Designing a minibinder against S-adenosylmethionine decarboxylase

A tryptophan on a beta strand is the landmark of this site on S-adenosylmethionine decarboxylase from Chloroflexota. Basic residues precede it, two leucines follow it, and a nearby helix offers more hydrophobic surface.

Target sequence: MHLIIDGFGGDASMMWDTARLREFLDEYPASLGMTKITEPEVLEYHGPNPSDNGISGFVIIAESHISVHTFPHRDYVNIDVFSCKSFDHEQALADARSLFNLSRVKTWLLDRGLEWANADQGARETQRQRTVLQAVSTGSPVA

Starting binder, 90 residues: SRAEQRLANEIINDPKAEILYPYKYDDEDGGKPLEAHVFIVLYKGKIYALIINAKHKPKLVELDVSLEDITIELAMEITSDKIDYFLENN

Co-folded model of the target and the binder:
């Protein structure tokens, strides 16, 4: 499961707060049933283009990761929550909104990656996705 | 268009339409979620975004990108504004 979040309307002081982000990345994985394998890394970036300035943080989890990138001058954050297992993605979105006090979010939810361990797993996932496609299409209006 | 709907139905029902990237998209502006199922498909040498929502007819968008260049990140980038337009103009 991979939850990708684009967030807008956040609190600029929170988007610069490296200590707050580090604490979040240190404590949060356990609330999703995830186990860290590294200490979180949080860095400020100040480059030649101020619109690219912000903080970046990540933490590696067993077969997973969480990453956060802020762009205070663009009123924008990007948050990735990736796990090989399912997690409460609605709770993860709610917690991400609270982390920066976001007023608007766009989300992409990828239920299964296309990176299969072997051909048999890929074939079963392809069939499952065809079945999902046909199921959601019958619930949609037809011309 | 009628031609678009015929092609969308063809893609939905033809096993030769390869699903490259399935995902769900949502735009929560002011706490009102707008959910869409998105399928990036390869069909007859072309790449499409098939956008499905319970309230709207299926939307089919041809992507101007090659199979060798397509990624999930590029697909999401190209289709996000079109999904927003589709959902707003129910």
């Amino acid at each position: 499961m991979h939850l990708i979040i684009d967030g807008f309307g956040g609190d600029a002081s929170m988007m610069w707060d490296t200590a707050r982000l580090r604490e979040f990345l240190d404590e949060y994985p356990a609330s999703l049933g995830m186990t860290k394998i590294t200490e979180p890394e949080v860095l400020e970036y100040h480059g030649p283009n101020p619109s690219d300035n912000g903080i970046s943080g990540f933490v590696i989890i067993a077969e997973s990761h969480i990453s956060v990138h802020t762009f205070p001058h663009r009123d924008y954050v990007n948050i990735d929550v990736f796990s090989c297992k399912s997690f409460d993605h609605e709770q993860a979105l709610a917690d991400a909104r609270s982390l920066f006090n976001l007023s608007r979010v766009k989300t992409w939810l990828l239920d299964r990656g296309l990176e299969w361990a072997n051909a048999d797993q890929g074939a079963r996932e392809t069939q499952r996705q065809r079945t999902v496609l046909q199921a959601v299409s019958t619930g949609s209006p037809v011309a | 268009s009628r031609a678009e709907q015929r092609l969308a139905n063809e893609i939905i029902n033809d096993p030769k339409a390869e699903i490259l990237y399935p995902y769900k998209y949502d735009d929560e502006d002011g706490g009102k979620p707008l959910e869409a199922h998105v399928f990036i498909v390869l069909y007859k040498g072309k790449i499409y975004a098939l956008i499905i929502n319970a309230k709207h007819k299926p939307k089919l968008v041809e992507l101007d990108v090659s199979l060798e260049d397509i990624t999930i990140e590029l697909a999401m980038e190209i289709t996000s504004d079109k999904i927003d337009y589709f959902l707003e103009n129910n």

All structures and outcomes here are model predictions, untested by experiment. Each step makes one change to the template, meaning the best binder so far, which at first is the starting design.

The first step changes His37 to Phe in the binder's second strand, where histidine rests against target Val136. Modeling suggests that the binder retains its affinity, so the template stays. Phenylalanine meets the same valine, and one ring probably serves as well as the other.

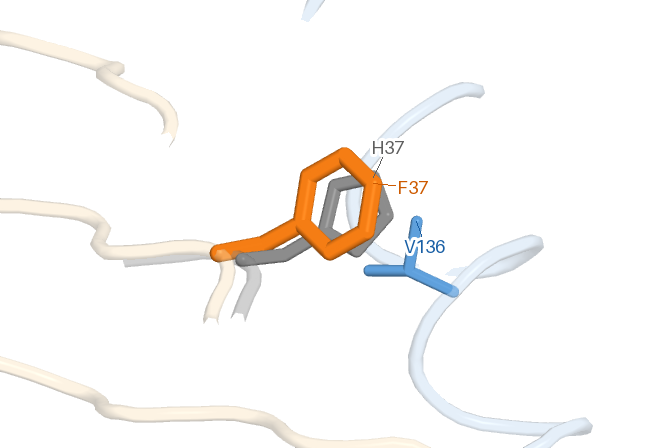
His37 to Phe beside target Val136, with the old side chain gray, the new one orange and target residues blue. Each close-up shows one of several predicted models, with close polar atoms joined by dashes; the text follows the consensus of the predictions, so the two can differ.

Leu20 to Arg alters a first-strand residue with no steady hold on the target. With arginine in place, the binder is predicted to match the template. The longer side chain reaches target Trp116, but that contact apparently adds little.

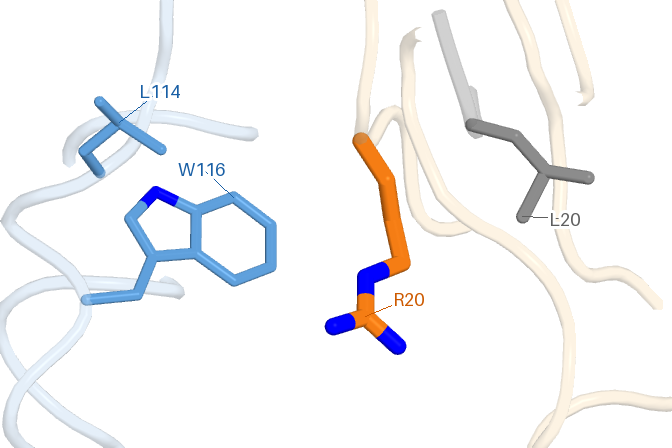
Leu20 to Arg near target Leu114 and Trp116.

Tyr25 to Gln replaces a first-strand ring that lies against target Lys106 and Trp108. Predicted binding suffers badly, and the change is dropped. The variant cannot be placed on the target with confidence, so its contacts are unknown. Most likely, a flexible polar amide cannot replace the broad surface that tyrosine offers to the tryptophan and the lysine's hydrocarbon stem.

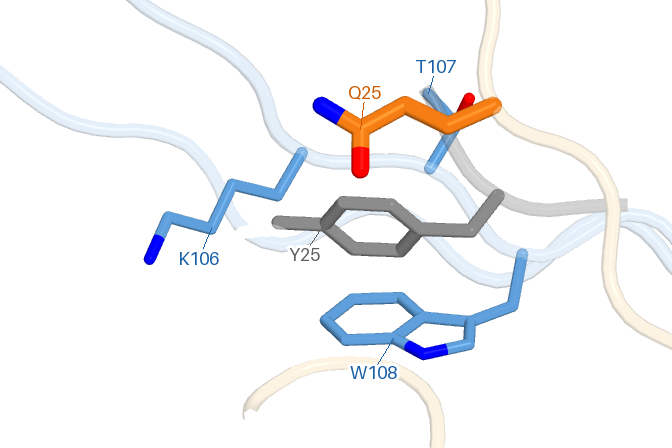
Tyr25 to Gln, laid onto the template's pose, with target Lys106, Thr107 and Trp108.

His56 to Asn falls in a binder loop, at a residue that makes a backbone hydrogen bond to target Ser140. Against the template, this is predicted to leave binding essentially unchanged. Asparagine has no lasting target contact, which suggests that the bond is dispensable.

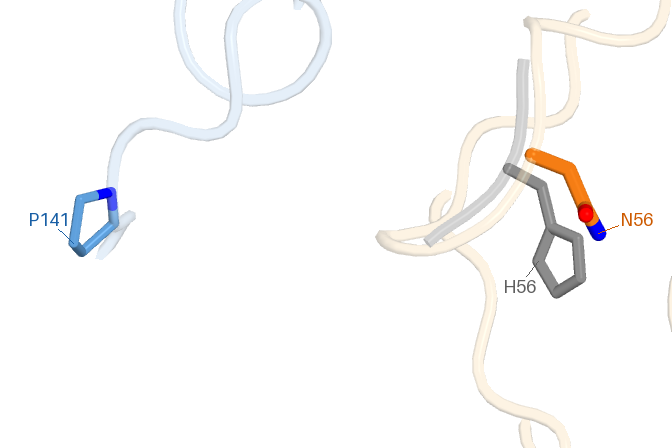
His56 to Asn near target Pro141.

In the binder's first helix, Ile11 to Glu changes a residue with a backbone hydrogen bond to target Arg130. Modeling suggests that affinity holds. Glutamate finds no steady partner, and the binder shifts, losing some packing while its Ile12 gains target Leu133 and its Gly30 pairs with target Ser103. These gains and losses may cancel.

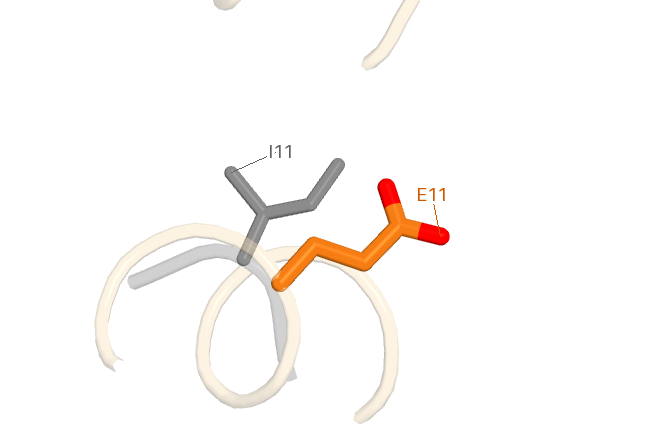
Ile11 to Glu, with no target residue close enough to draw.

Lys57 to Arg keeps the charge on a binder loop residue that touches target Pro141 and Ala143. With this change, the binder is expected to perform like the template. Arginine also reaches target Val142, but extra contact with the chain's possibly mobile end seems worth little.

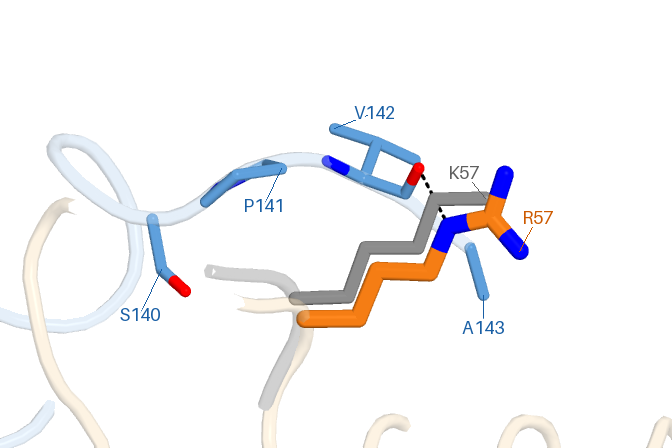
Lys57 to Arg alongside target Ser140, Pro141, Val142 and Ala143.

His37 to Ile puts a branched side chain where the binder's histidine meets target Val136. Computed binding is about the same. Isoleucine keeps that contact, so a ring appears unnecessary here. Elsewhere, one backbone bond forms and some packing is lost.

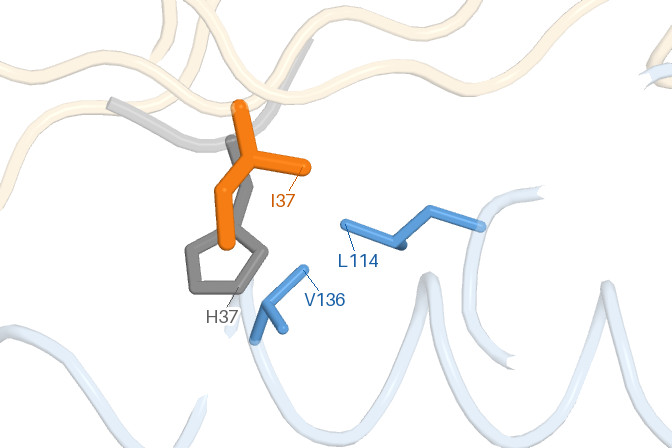
His37 to Ile with target Leu114 and Val136.

Tyr23 to Leu removes a first-strand ring that sits on target Trp108 and Leu110. The change is predicted to leave the binder level with the template. Leucine touches both residues too, and presumably supplies enough hydrophobic surface to stand in for tyrosine.

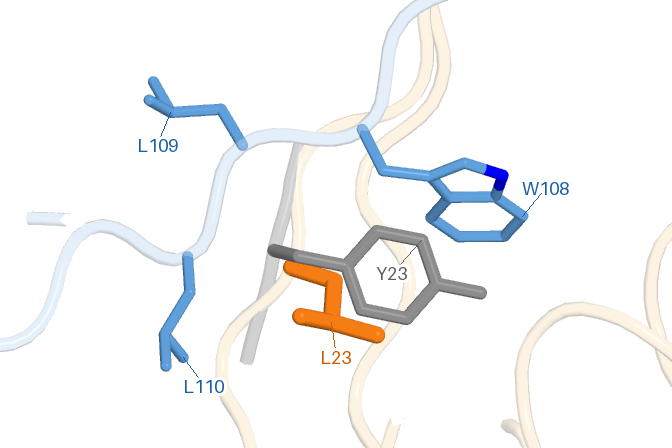
Tyr23 to Leu facing target Trp108, Leu109 and Leu110.

Further along that strand, Glu28 to Met replaces a residue that forms a salt bridge with target Arg97 and meets target Val105 through both packing and a backbone bond. Modeling suggests that affinity is retained, so the starting design remains the template. Methionine gives up the salt bridge but keeps both valine contacts, implying that the charge is optional.

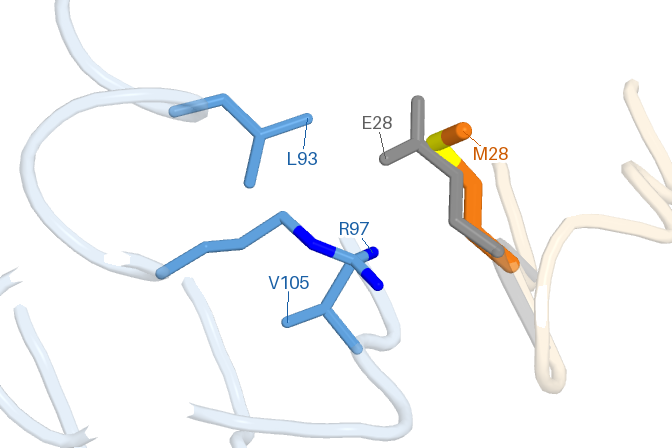
Glu28 to Met among target Leu93, Arg97 and Val105.

Asp26 to Gly strips the side chain from a first-strand residue whose backbone pairs with target Thr107. With glycine in place, the binder is predicted to outbind the template, and it becomes the new template. Gly26 keeps the pairing and adds another hydrogen bond to the threonine, perhaps because removing the side chain lets the strands settle together. Binder Gly30 also pairs with target Ser103, although that bond has appeared before without benefit, and binder Tyr25 loses touch with target Lys106.

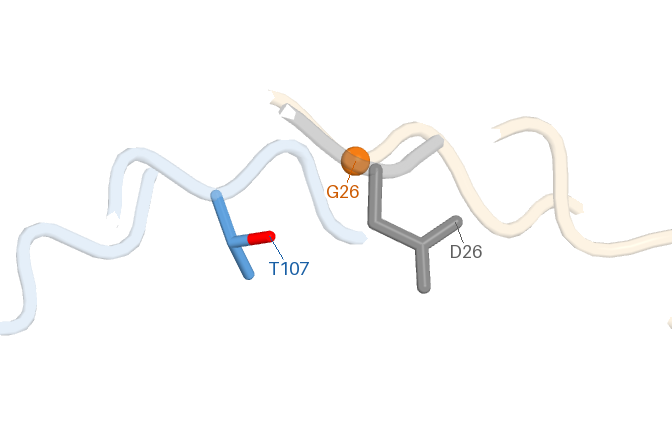
Asp26 to Gly opposite target Thr107.

Pro33 to Lys changes a second-strand residue with no steady target contact. Predicted binding improves, and Lys33 joins Gly26 in the template. The lysine has no regular partner either, but salt bridges appear from binder Asp81 to target Lys106 and from binder Asp84 to target Arg104. The effect looks indirect. Proline restricts the backbone and lacks an amide hydrogen, so replacing it may relax the strand.

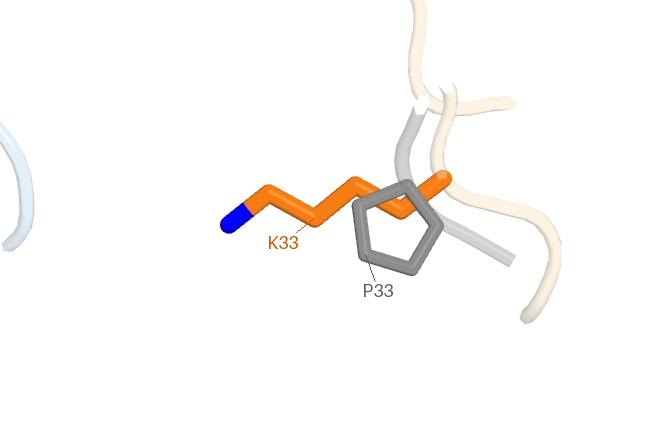
Pro33 to Lys, with no target residue near enough to show.

Ile70 to Leu swaps isomers at a binder loop position that does not engage the target. Against the template, binding is predicted to be much the same, and isoleucine stays. Leucine makes no stable contact either, as one might expect of a conservative change away from the interface.

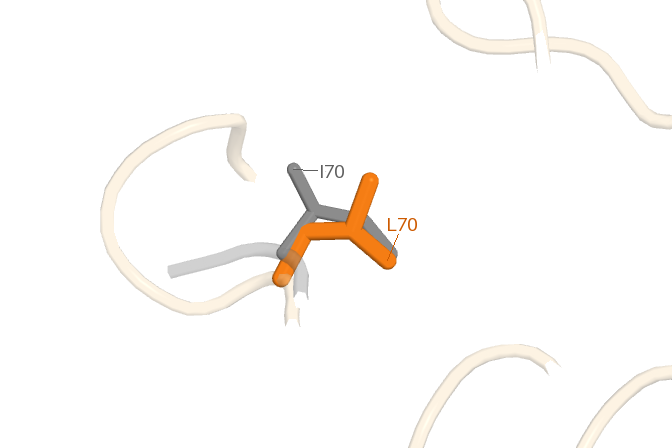
Ile70 to Leu, with no target residue within drawing range.

Gly26 to Trp puts a large ring where the binder's glycine makes backbone hydrogen bonds to target Thr107. Modeling suggests that the binder loses affinity, so glycine stays. Tryptophan keeps the strand pairing and leans on target Thr107 and Leu109, but the additional hydrogen bond disappears, as does the salt bridge from binder Glu28 to target Arg97. Since glycine beats both aspartate and tryptophan, close backbone approach probably matters more here than added surface.

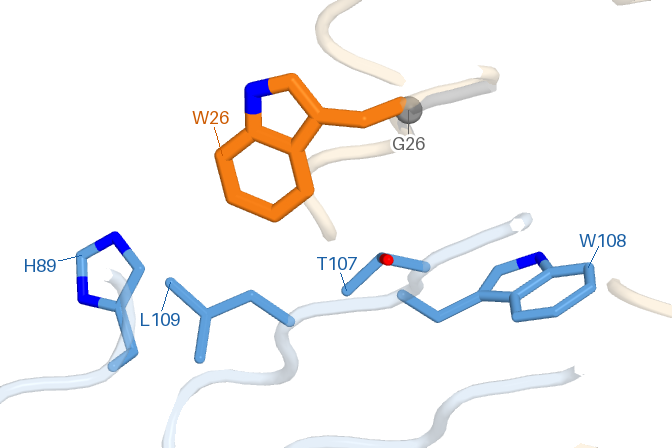
Gly26 to Trp with target His89, Thr107, Trp108 and Leu109.

Lys24 to Ala shortens a first-strand residue paired with the backbone of target Leu109. With alanine there, the binder is predicted to equal the template, which keeps its lysine. The pairing survives, consistent with a position that contributes mainly through its backbone.

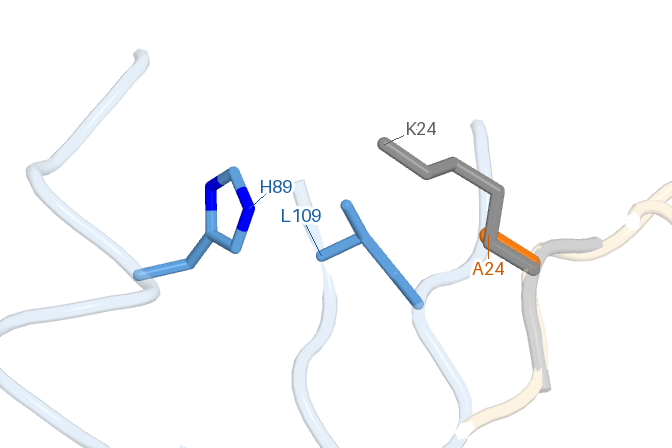
Lys24 to Ala near target His89 and Leu109.

Lys57 to Gln neutralizes the binder loop residue that now touches target Pro141, Val142 and Ala143. Modeled binding is largely unaffected, and the change is not kept. Glutamine holds none of those contacts, again suggesting that the target's tail contributes little.

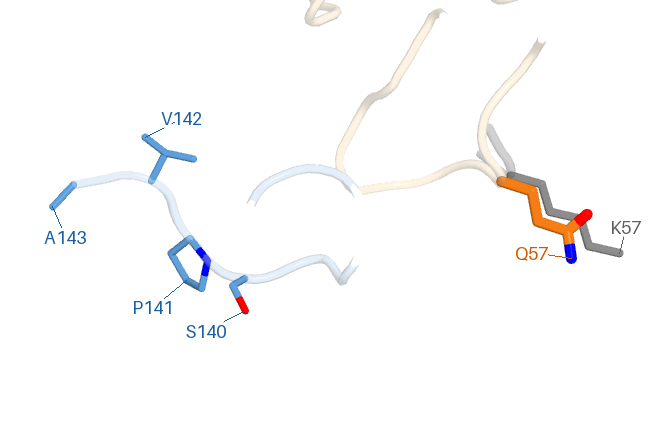
Lys57 to Gln alongside target Ser140, Pro141, Val142 and Ala143.

Phe39 to Val shrinks a second-strand residue spanning Val132, Leu133 and Val136 on the target helix. This is predicted to leave binding about where it was, so phenylalanine remains. Valine reaches only Leu133. Elsewhere, binder Tyr25 regains target Lys106 and binder Asp29 forms a salt bridge with target Arg104, while the bridges that came with Lys33 vanish. The new contacts may offset the losses, or the ring may simply be dispensable.

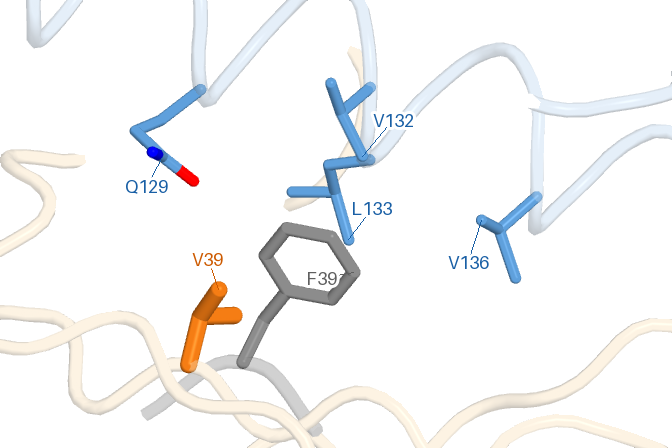
Phe39 to Val against target Gln129, Val132, Leu133 and Val136.

His37 to Met brings a flexible side chain to the binder position resting on target Val136. Modeling suggests that affinity is preserved, and the template stands. Methionine only grazes the valine. With histidine, phenylalanine, isoleucine and methionine all faring alike, this contact is probably a minor one.

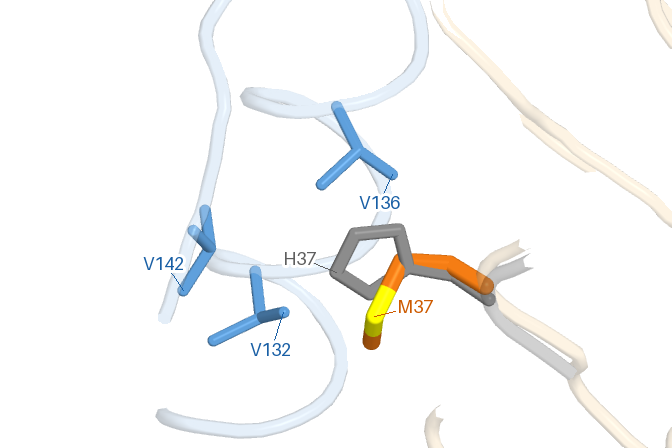
His37 to Met near target Val132, Val136 and Val142.

Tyr23 to Trp enlarges the binder ring lying on target Trp108 and Leu110. With tryptophan in place, the binder is predicted to outbind the template, and the change is kept. The partners are the same, so the larger ring may simply cover them better than tyrosine or leucine does. Binder Tyr25 regains target Lys106 and the salt bridges rearrange as they do with Phe39 to Val, but those shifts bring no net gain there and are unlikely to explain this one alone.

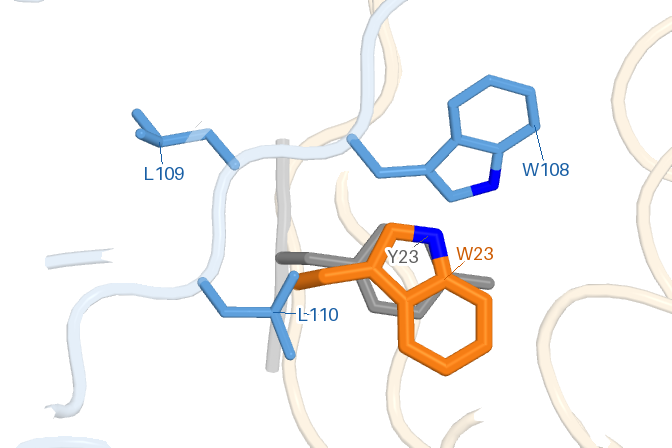
Tyr23 to Trp facing target Trp108, Leu109 and Leu110.

The best design overall combines Asp26 to Gly, Pro33 to Lys and Tyr23 to Trp. It is predicted to bind far better than the start, with a confidently modeled interface.

Final sequence: SRAEQRLANEIINDPKAEILYPWKYGDEDGGKKLEAHVFIVLYKGKIYALIINAKHKPKLVELDVSLEDITIELAMEITSDKIDYFLENN

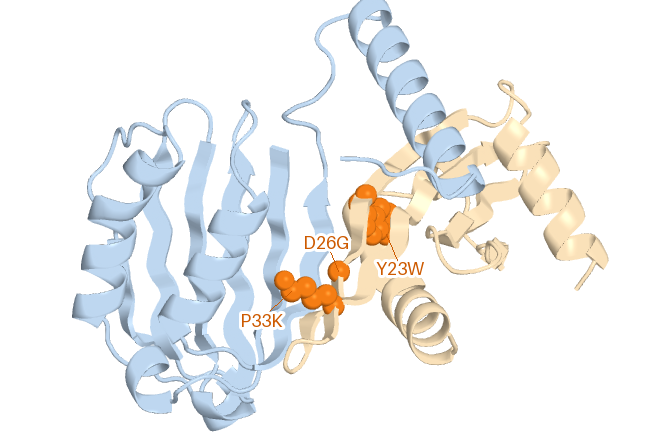
The whole final complex, with the target pale blue, the binder pale orange and side chains that differ from the start as orange spheres.

For this target, the predictions favor a binder whose residues 24 to 30 pair, backbone to backbone, with the target strand from Leu109 back to Ser103. Aromatic side chains should meet target Trp108, with tryptophan the best of those tried at binder position 23 and tyrosine at 25. Glycine is favored at 26, opposite target Thr107, and lysine over proline at 33. Acidic binder residues at 27 to 29 and 84 complement target Arg97, Arg104 and Lys106, although the charge at 28 appears optional.

Binder Ile12, Ile19, Phe39, Leu50 and Ile52 cover the target helix with hydrophobic side chains, though of these only position 39 is varied, and it tolerates valine. The changes tried at binder positions 24, 37, 56 and 57 make little predicted difference. The things to avoid are a bulky ring at 26 and, above all, trading the ring at 25 for a flexible polar side chain such as glutamine.